The target was Immunity protein 50 from Actinomycetes, and the chain used may be a single domain of it. Its binding site was a stretch of strand and loop where hydrophobic side chains lay among several aspartates.

Target sequence: MTKNYPEFPDLTDVYLEDSYVLGISETPGTVVFSLDLVLTPGHPRYQTPPPDEQYCYAKAELVFAEVTGVRWPRRSDLTFTDATGEVDLGNIDTMVYRNDHYELTGDWGEVHIYTTQPPRLTFG

Starting design, an 82-residue minibinder: MKKYLEIKTPKNSLVVEVESEEEAEIVIEALKKGKSVLVKGKAKGYLYVIRLDENGNLVVFKYPLKDEEEALKKLPADAVKV

Structure prediction before any mutation:
């Protein structure tokens, strides 16, 4: 069984490919992506973008809970610094669920997150 | 026709856009000589200024394409542009 990320209720109205990863943390049973998340117009928190931005961005955490295993087939320590001095790790280029784990990729690498729980967004 | 160069170091890697294999060689040679290089990144709408740090790992600054003139003014005199 393969699910693409928009098939999950919390991720239906977001656009991960142009969202920015600000950090990735692992604690026992949990993996968290700290994001500057692109919301699309259908999202309950959507607001018209500021005049100088293309998208509506919201600070959020993408949380994977009840994690039983984490694999990193590849990992990169790459960071990007913008003109204001702010740092990000790049985007989430892909995210799919395959049977028993999520597979996510980006400039930071590729991670496999083993859990049966759906991904959850929390907004900060 | 776009071509992509993957720059790998022990700790990190980056994919950048180049016009040819010759440009890819120019980028790699400049980095090995300790120079900064201005390139187009994989992400839309950005230019990257890249260099290797003292440990041989990539350092990447990104600039919106609209700010190219500002980015050029901040480059070291010996930087390579491709």
């Amino acid at each position: 069984m393969t699910k693409n990320y928009p098939e999950f209720p919390d991720l239906t109205d977001v656009y991960l490919e142009d969202s920015y990863v600000l950090g990735i943390s692992e604690t026992p049973g949990t993996v968290v992506f700290s994001l500057d998340l692109v919301l699309t117009p259908g999202h309950p928190r959507y607001q018209t973008p500021p005049p100088d931005e293309q998208y509506c961005y919201a600070k959020a955490e993408l949380v994977f809970a009840e994690v039983t295993g984490v694999r990193w087939p590849r990992r990169s320590d790459l960071t990007f610094t913008d003109a204001t001095g702010e740092v990000d790790l790049g985007n989430i280029d892909t995210m799919v669920y395959r049977n028993d784990h999520y597979e996510l990729t980006g400039d930071w690498g590729e991670v496999h997150i083993y859990t049966t729980q759906p991904p959850r967004l929390t907004f900060g | 026709m776009k071509k992509y160069l993957e720059i790998k170091t022990p700790k990190n890697s980056l994919v950048v856009e180049v016009e040819s294999e010759e440009e890819a060689e120019i980028v790699i040679e400049a980095l090995k000589k300790g120079k900064s290089v201005l390139v187009k990144g994989k992400a839309k709408g950005y230019l990257y200024v890249i260099r290797l740090d003292e440990n041989g790992n990539l350092v990447v600054f990104k600039y919106p394409l609209k700010d190219e003139e500002e980015a050029l003014k901040k480059l070291p005199a010996d930087a390579v542009k491709v």

All structures here were models, and every stated effect on binding came from calculation rather than measurement.

In the starting model, the binder's fifth strand paired with the target through backbone hydrogen bonds from Val60 and Lys62 to target Thr81. Binder Leu14, Tyr48 and Val60 gathered around the hydrophobic patch formed by target Leu78 and Phe80. Binder Lys62 formed a salt bridge with target Asp88, and binder Lys42 did the same with target Asp93 and Asp107.

The first step changed binder asparagine 12 to glutamine and tyrosine 46 to leucine, and predicted affinity was much higher. On the second strand, Asn12 had rested against target Leu78, and the longer Gln12 reached Asp77 as well. On the fourth strand, Leu46 gave up the tyrosine's hydrogen bond to target Tyr20 and made no lasting contact of its own. Elsewhere, binder Tyr63 came to lie against target Ala83. The binder may have settled into a better fit, but the effects of the two edits could not be separated. Both were carried into the working design.

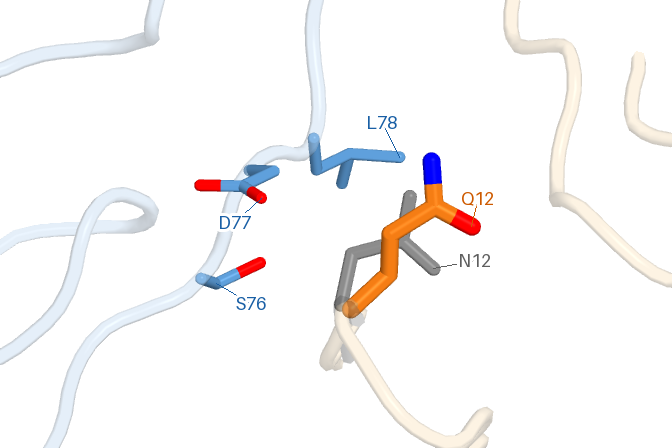
Asparagine 12 to glutamine beside target Ser76, Asp77 and Leu78, with the old side chain in gray, the new one in orange and target residues in blue. The close-ups each come from a single predicted structure, whose polar contacts are dashed; the text counts only contacts that most of the models share.

The second step, phenylalanine 61 to valine, was predicted to be harmless but brought no gain. Either side chain touched target Thr81 from the binder's fifth strand, which suggested that this contact did not require an aromatic ring. The working design kept Phe61.

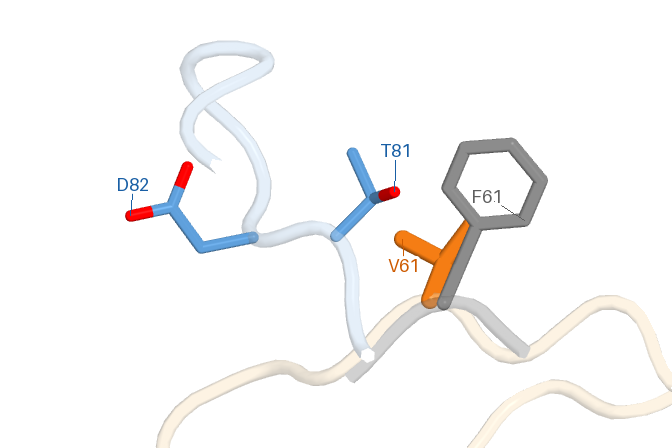
Phenylalanine 61 to valine, with target Thr81 and Asp82.

Changing leucine 14 to glutamine in the third step was expected to reduce affinity sharply. Leu14 had extended from the second strand onto target Leu78 and Phe80, and with glutamine there the binder could not be placed reliably. A polar amide was probably a poor partner for these hydrophobic side chains, since it would shed water without finding replacement hydrogen bonds. Leu14 was retained.

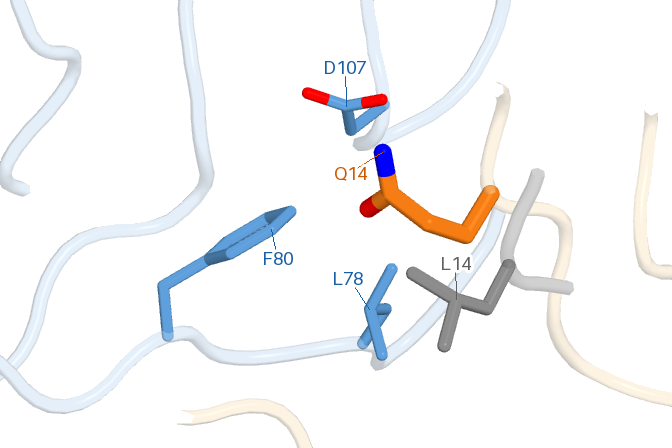
Leucine 14 to glutamine, with target Leu78, Phe80 and Asp107.

In the fourth step, lysine 62 to tyrosine was strongly disfavored by the calculation. Besides its backbone pairing, Lys62 had lain along target Phe80 and Asp82 and offered its charge to Asp88. The variant gave no trustworthy arrangement of the complex. Tyrosine's long, rigid side chain may have been unable to fit this space while keeping a polar link to Asp88. The edit was dropped.

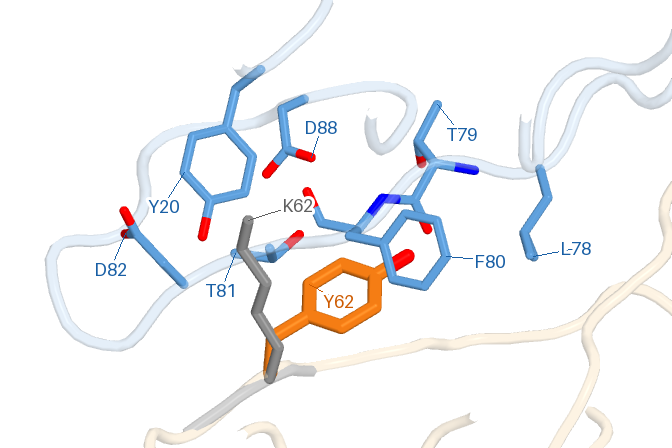
Lysine 62 to tyrosine, overlaid on the earlier design's pose, with nearby target residues including Phe80, Thr81, Asp82 and Asp88.

The fifth step, valine 60 to asparagine, was predicted to destabilize the complex greatly. Val60 had pressed against target Phe80 while its backbone bonded to Thr81, whereas the variant's position on the target was uncertain. Asparagine is polar and less suited to strands than valine, so it plausibly weakened both the hydrophobic contact and the strand pairing. Val60 stayed.

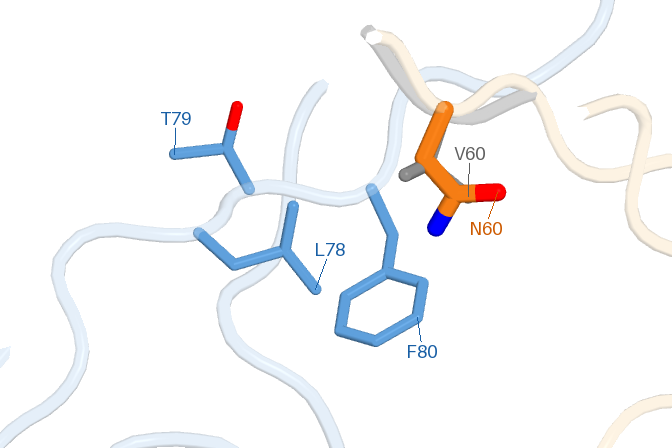
Valine 60 to asparagine, with target Leu78, Thr79 and Phe80.

The sixth step combined tyrosine 48 to valine with lysine 62 to serine, and predicted affinity was far lower. Tyr48, on the fourth strand, and Lys62 had both touched target Phe80. No dependable model of the new complex emerged, but the shorter side chains would probably leave that ring less covered and target Asp88 out of reach. Neither edit could be blamed alone, and neither was kept.

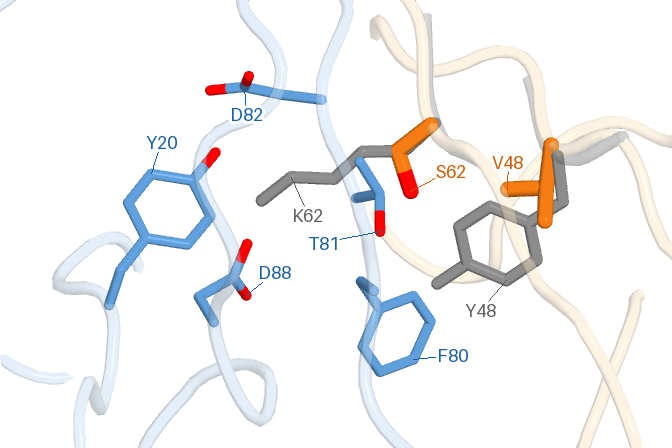
Tyrosine 48 to valine and lysine 62 to serine, overlaid on the earlier pose, with target Tyr20, Phe80, Thr81, Asp82 and Asp88.

Leucine 14 to tyrosine, the seventh step, was predicted to be very harmful. The leucine's fit against target Leu78 and Phe80 gave way to an unresolved binding mode. Tyrosine offers ample nonpolar surface, but it is bulkier and ends in a hydroxyl. Taken with the glutamine result, this suggested a need for a side chain both nonpolar and modest in size. The working design was unchanged.

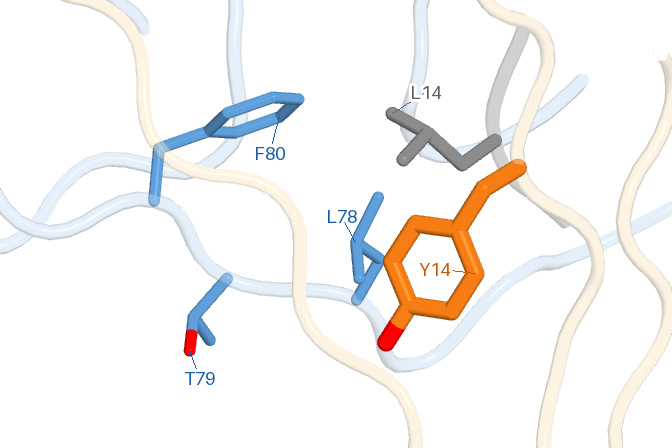
Leucine 14 to tyrosine, overlaid on the earlier pose, with target Leu78, Thr79 and Phe80.

In the eighth step, lysine 11 to tyrosine and glutamine 12 to isoleucine were together expected to reduce affinity greatly. Lys11, in a loop, had shared a backbone hydrogen bond with target Asp77, and Gln12 had touched Asp77 and Leu78. The variant could not be positioned with confidence. An aromatic ring and a branched hydrophobic group may have suited this polar target loop poorly, though their separate effects were unknown. Both edits were discarded.

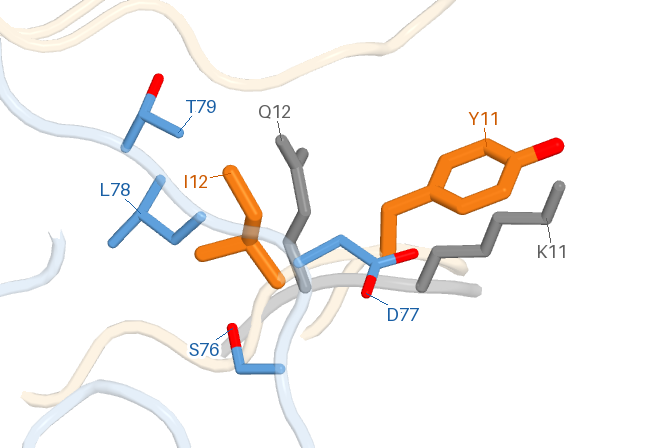
Lysine 11 to tyrosine and glutamine 12 to isoleucine, overlaid on the earlier pose, with target Ser76, Asp77, Leu78 and Thr79.

The ninth step changed lysine 42 to glutamate and was predicted to stabilize the complex. This loop residue lost its salt bridges to target Asp93 and Asp107, and Glu42 had no persistent partner on the target. However, binder Lys44 took over those aspartates and also hydrogen-bonded to target Asn91. The acidic patch therefore still met a positive charge, perhaps from a better-placed lysine. Glu42 joined the working design.

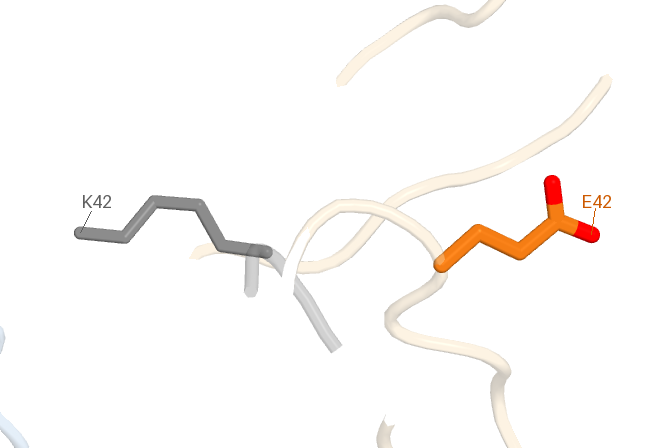
Lysine 42 to glutamate, with the old binder overlaid on the new pose and no target residue near enough to draw.

The tenth step paired lysine 44 to threonine with tyrosine 48 to isoleucine, and the calculation strongly disfavored it. The edits removed the amine that had engaged target Asn91, Asp93 and Asp107, along with the ring that had met target Phe80. The resulting model was too uncertain to show new contacts, and either loss could have been responsible. Lys44 and Tyr48 remained.

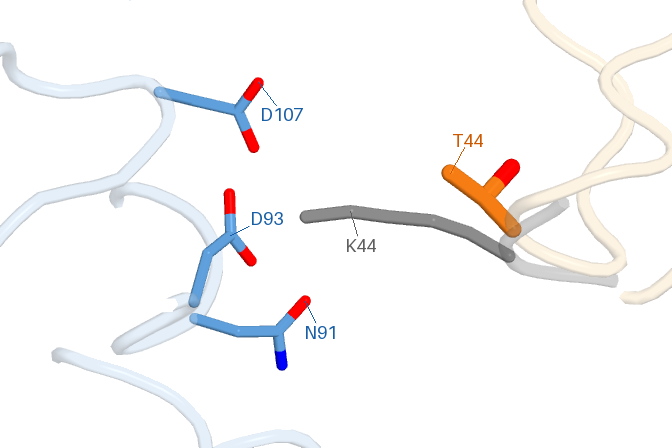
Lysine 44 to threonine, overlaid on the earlier pose, with target Asn91, Asp93 and Asp107.

With glutamine 12 to tryptophan and lysine 44 to asparagine in the eleventh step, predicted affinity was much lower. Gln12 had been touching target Asp77, and Lys44 had held the acidic patch, but the variant found no convincing placement. Short, neutral asparagine cannot form salt bridges, and tryptophan may have crowded the target loop. This step and the previous one both implicated Lys44, although neither isolated it. The edits were set aside.

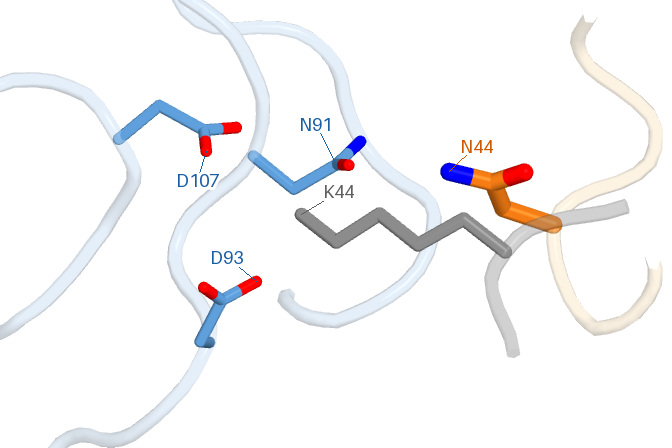
Lysine 44 to asparagine, overlaid on the earlier pose, with target Asn91, Asp93 and Asp107.

The twelfth step, phenylalanine 61 to asparagine with lysine 62 to glutamate, was predicted to destabilize the complex severely. Phe61 had leaned on target Thr81 and Lys62 had paired with Asp88, while the new contacts could not be established. Glutamate would bring a negative charge near target Asp82 and Asp88, making repulsion a likely cause, though asparagine could also have unsettled the strand. Neither edit was carried forward.

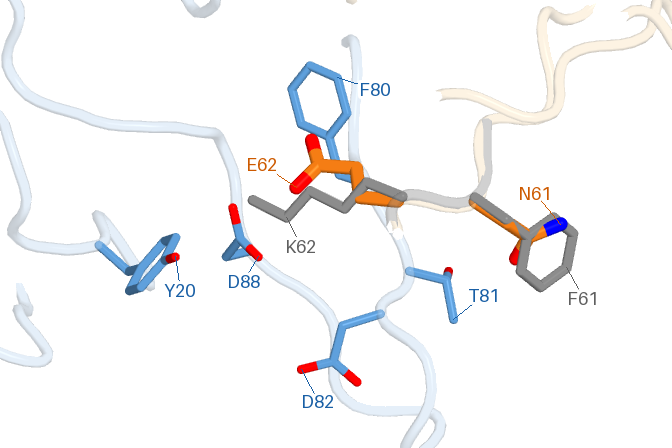
Phenylalanine 61 to asparagine and lysine 62 to glutamate, overlaid on the earlier pose, with target Tyr20, Phe80, Thr81, Asp82 and Asp88.

Glycine 41 to glutamine, the thirteenth step, left predicted affinity about the same. Neither residue made sustained contact with the target from the third strand. Nearby, binder Lys44 lost its links to target Asn91 and Asp93 but kept Asp107. The contacts did not explain why that loss had no apparent cost. The working design kept Gly41.

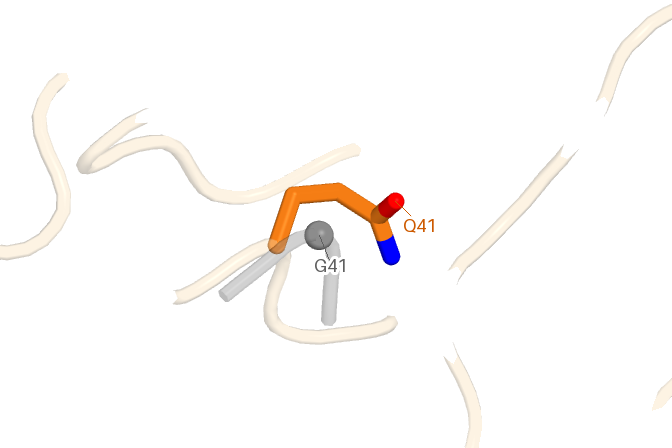
Glycine 41 to glutamine, with no target residue near enough to draw.

In the fourteenth step, lysine 62 to histidine was expected to enhance affinity. His62 preserved the contacts with target Phe80 and Asp82 and the backbone pairing with Thr81, and it met Asp88 through a hydrogen bond in place of the salt bridge. Binder Gln12 also regained contact with target Leu78. A salt bridge was thus apparently unnecessary here. Histidine's compact ring may have combined close packing with a well-placed hydrogen bond donor in a way the larger tyrosine could not. His62 entered the working design.

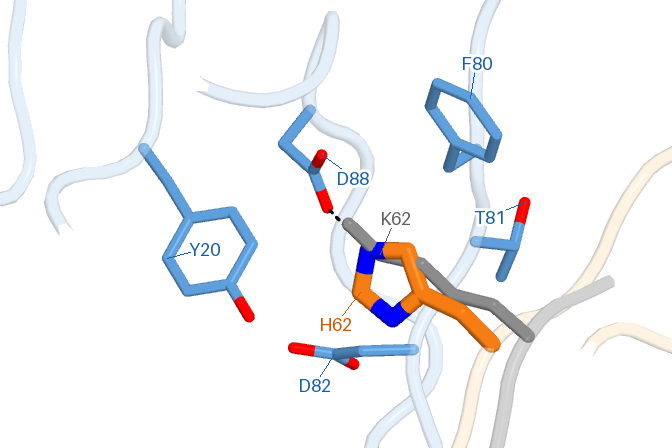
Lysine 62 to histidine, with target Tyr20, Phe80, Thr81, Asp82 and Asp88.

The fifteenth step changed serine 13 to glutamine and was predicted to be neutral. This second-strand position kept its backbone hydrogen bond to target Ser76, an interaction that probably depended little on the binder's side chain. Ser13 was retained.

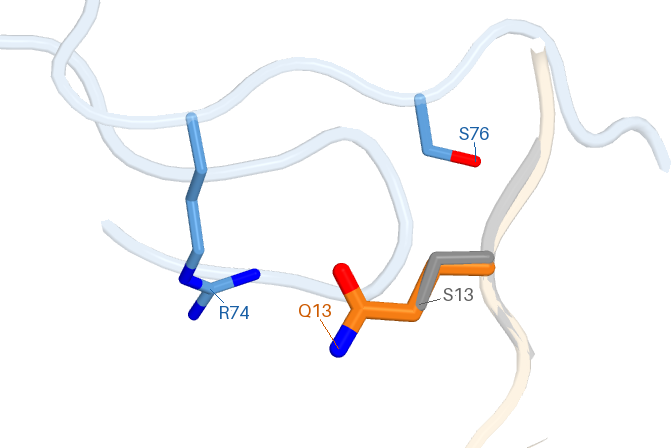
Serine 13 to glutamine, with target Arg74 and Ser76.

The sixteenth step combined lysine 66 to aspartate with lysine 74 to isoleucine, and predicted affinity was essentially unchanged. Position 66 lay in a binder loop and position 74 in the second helix. Neither engaged the target consistently before or after, which probably explained why such different chemistry was tolerated. The edits were not adopted.

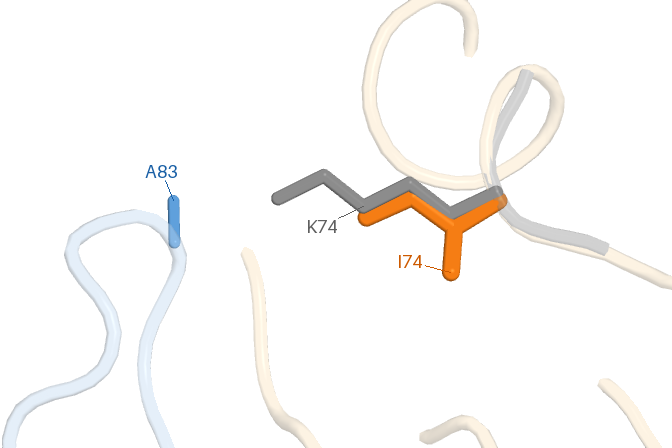
Lysine 74 to isoleucine, with target Ala83.

The best design overall was the working design from the fourteenth step, carrying asparagine 12 to glutamine, lysine 42 to glutamate, tyrosine 46 to leucine and lysine 62 to histidine. Its predicted affinity was much higher than that of the starting design, and its interface was modelled with confidence.

Final sequence: MKKYLEIKTPKQSLVVEVESEEEAEIVIEALKKGKSVLVKGEAKGLLYVIRLDENGNLVVFHYPLKDEEEALKKLPADAVKV

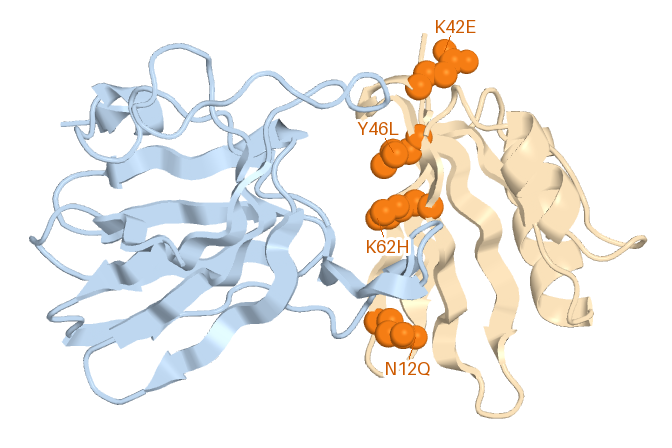
The whole final complex, with the target in pale blue, the binder in pale orange and the side chains that differ from the start as orange spheres.

For this target, the predictions favored a binder that paired its backbone with target Thr81 through positions 60 and 62 and covered target Leu78 and Phe80 with hydrophobic side chains. Binder Leu14, Tyr48, Leu58 and Val60 supplied that cover, with the clearest evidence for aliphatic residues of modest size at 14 and 60. At binder position 62, histidine was preferred and lysine came next, each able to lie against target Phe80 while bonding to Asp88. The patch of target Asn91, Asp93 and Asp107 was best served by binder Lys44, with glutamate at 42. Binder Gln12 and Leu46 were favored as a pair, while positions 13, 41, 61, 66 and 74 each tolerated a substitution without gain.

The predictions argued against glutamine or tyrosine at binder position 14, asparagine at 60 and tyrosine at 62. Less directly, because the edits came in pairs, they also argued against serine or glutamate at 62, a smaller side chain at 48, bulky hydrophobic residues at 11 and 12, and loss of the positive charge at 44.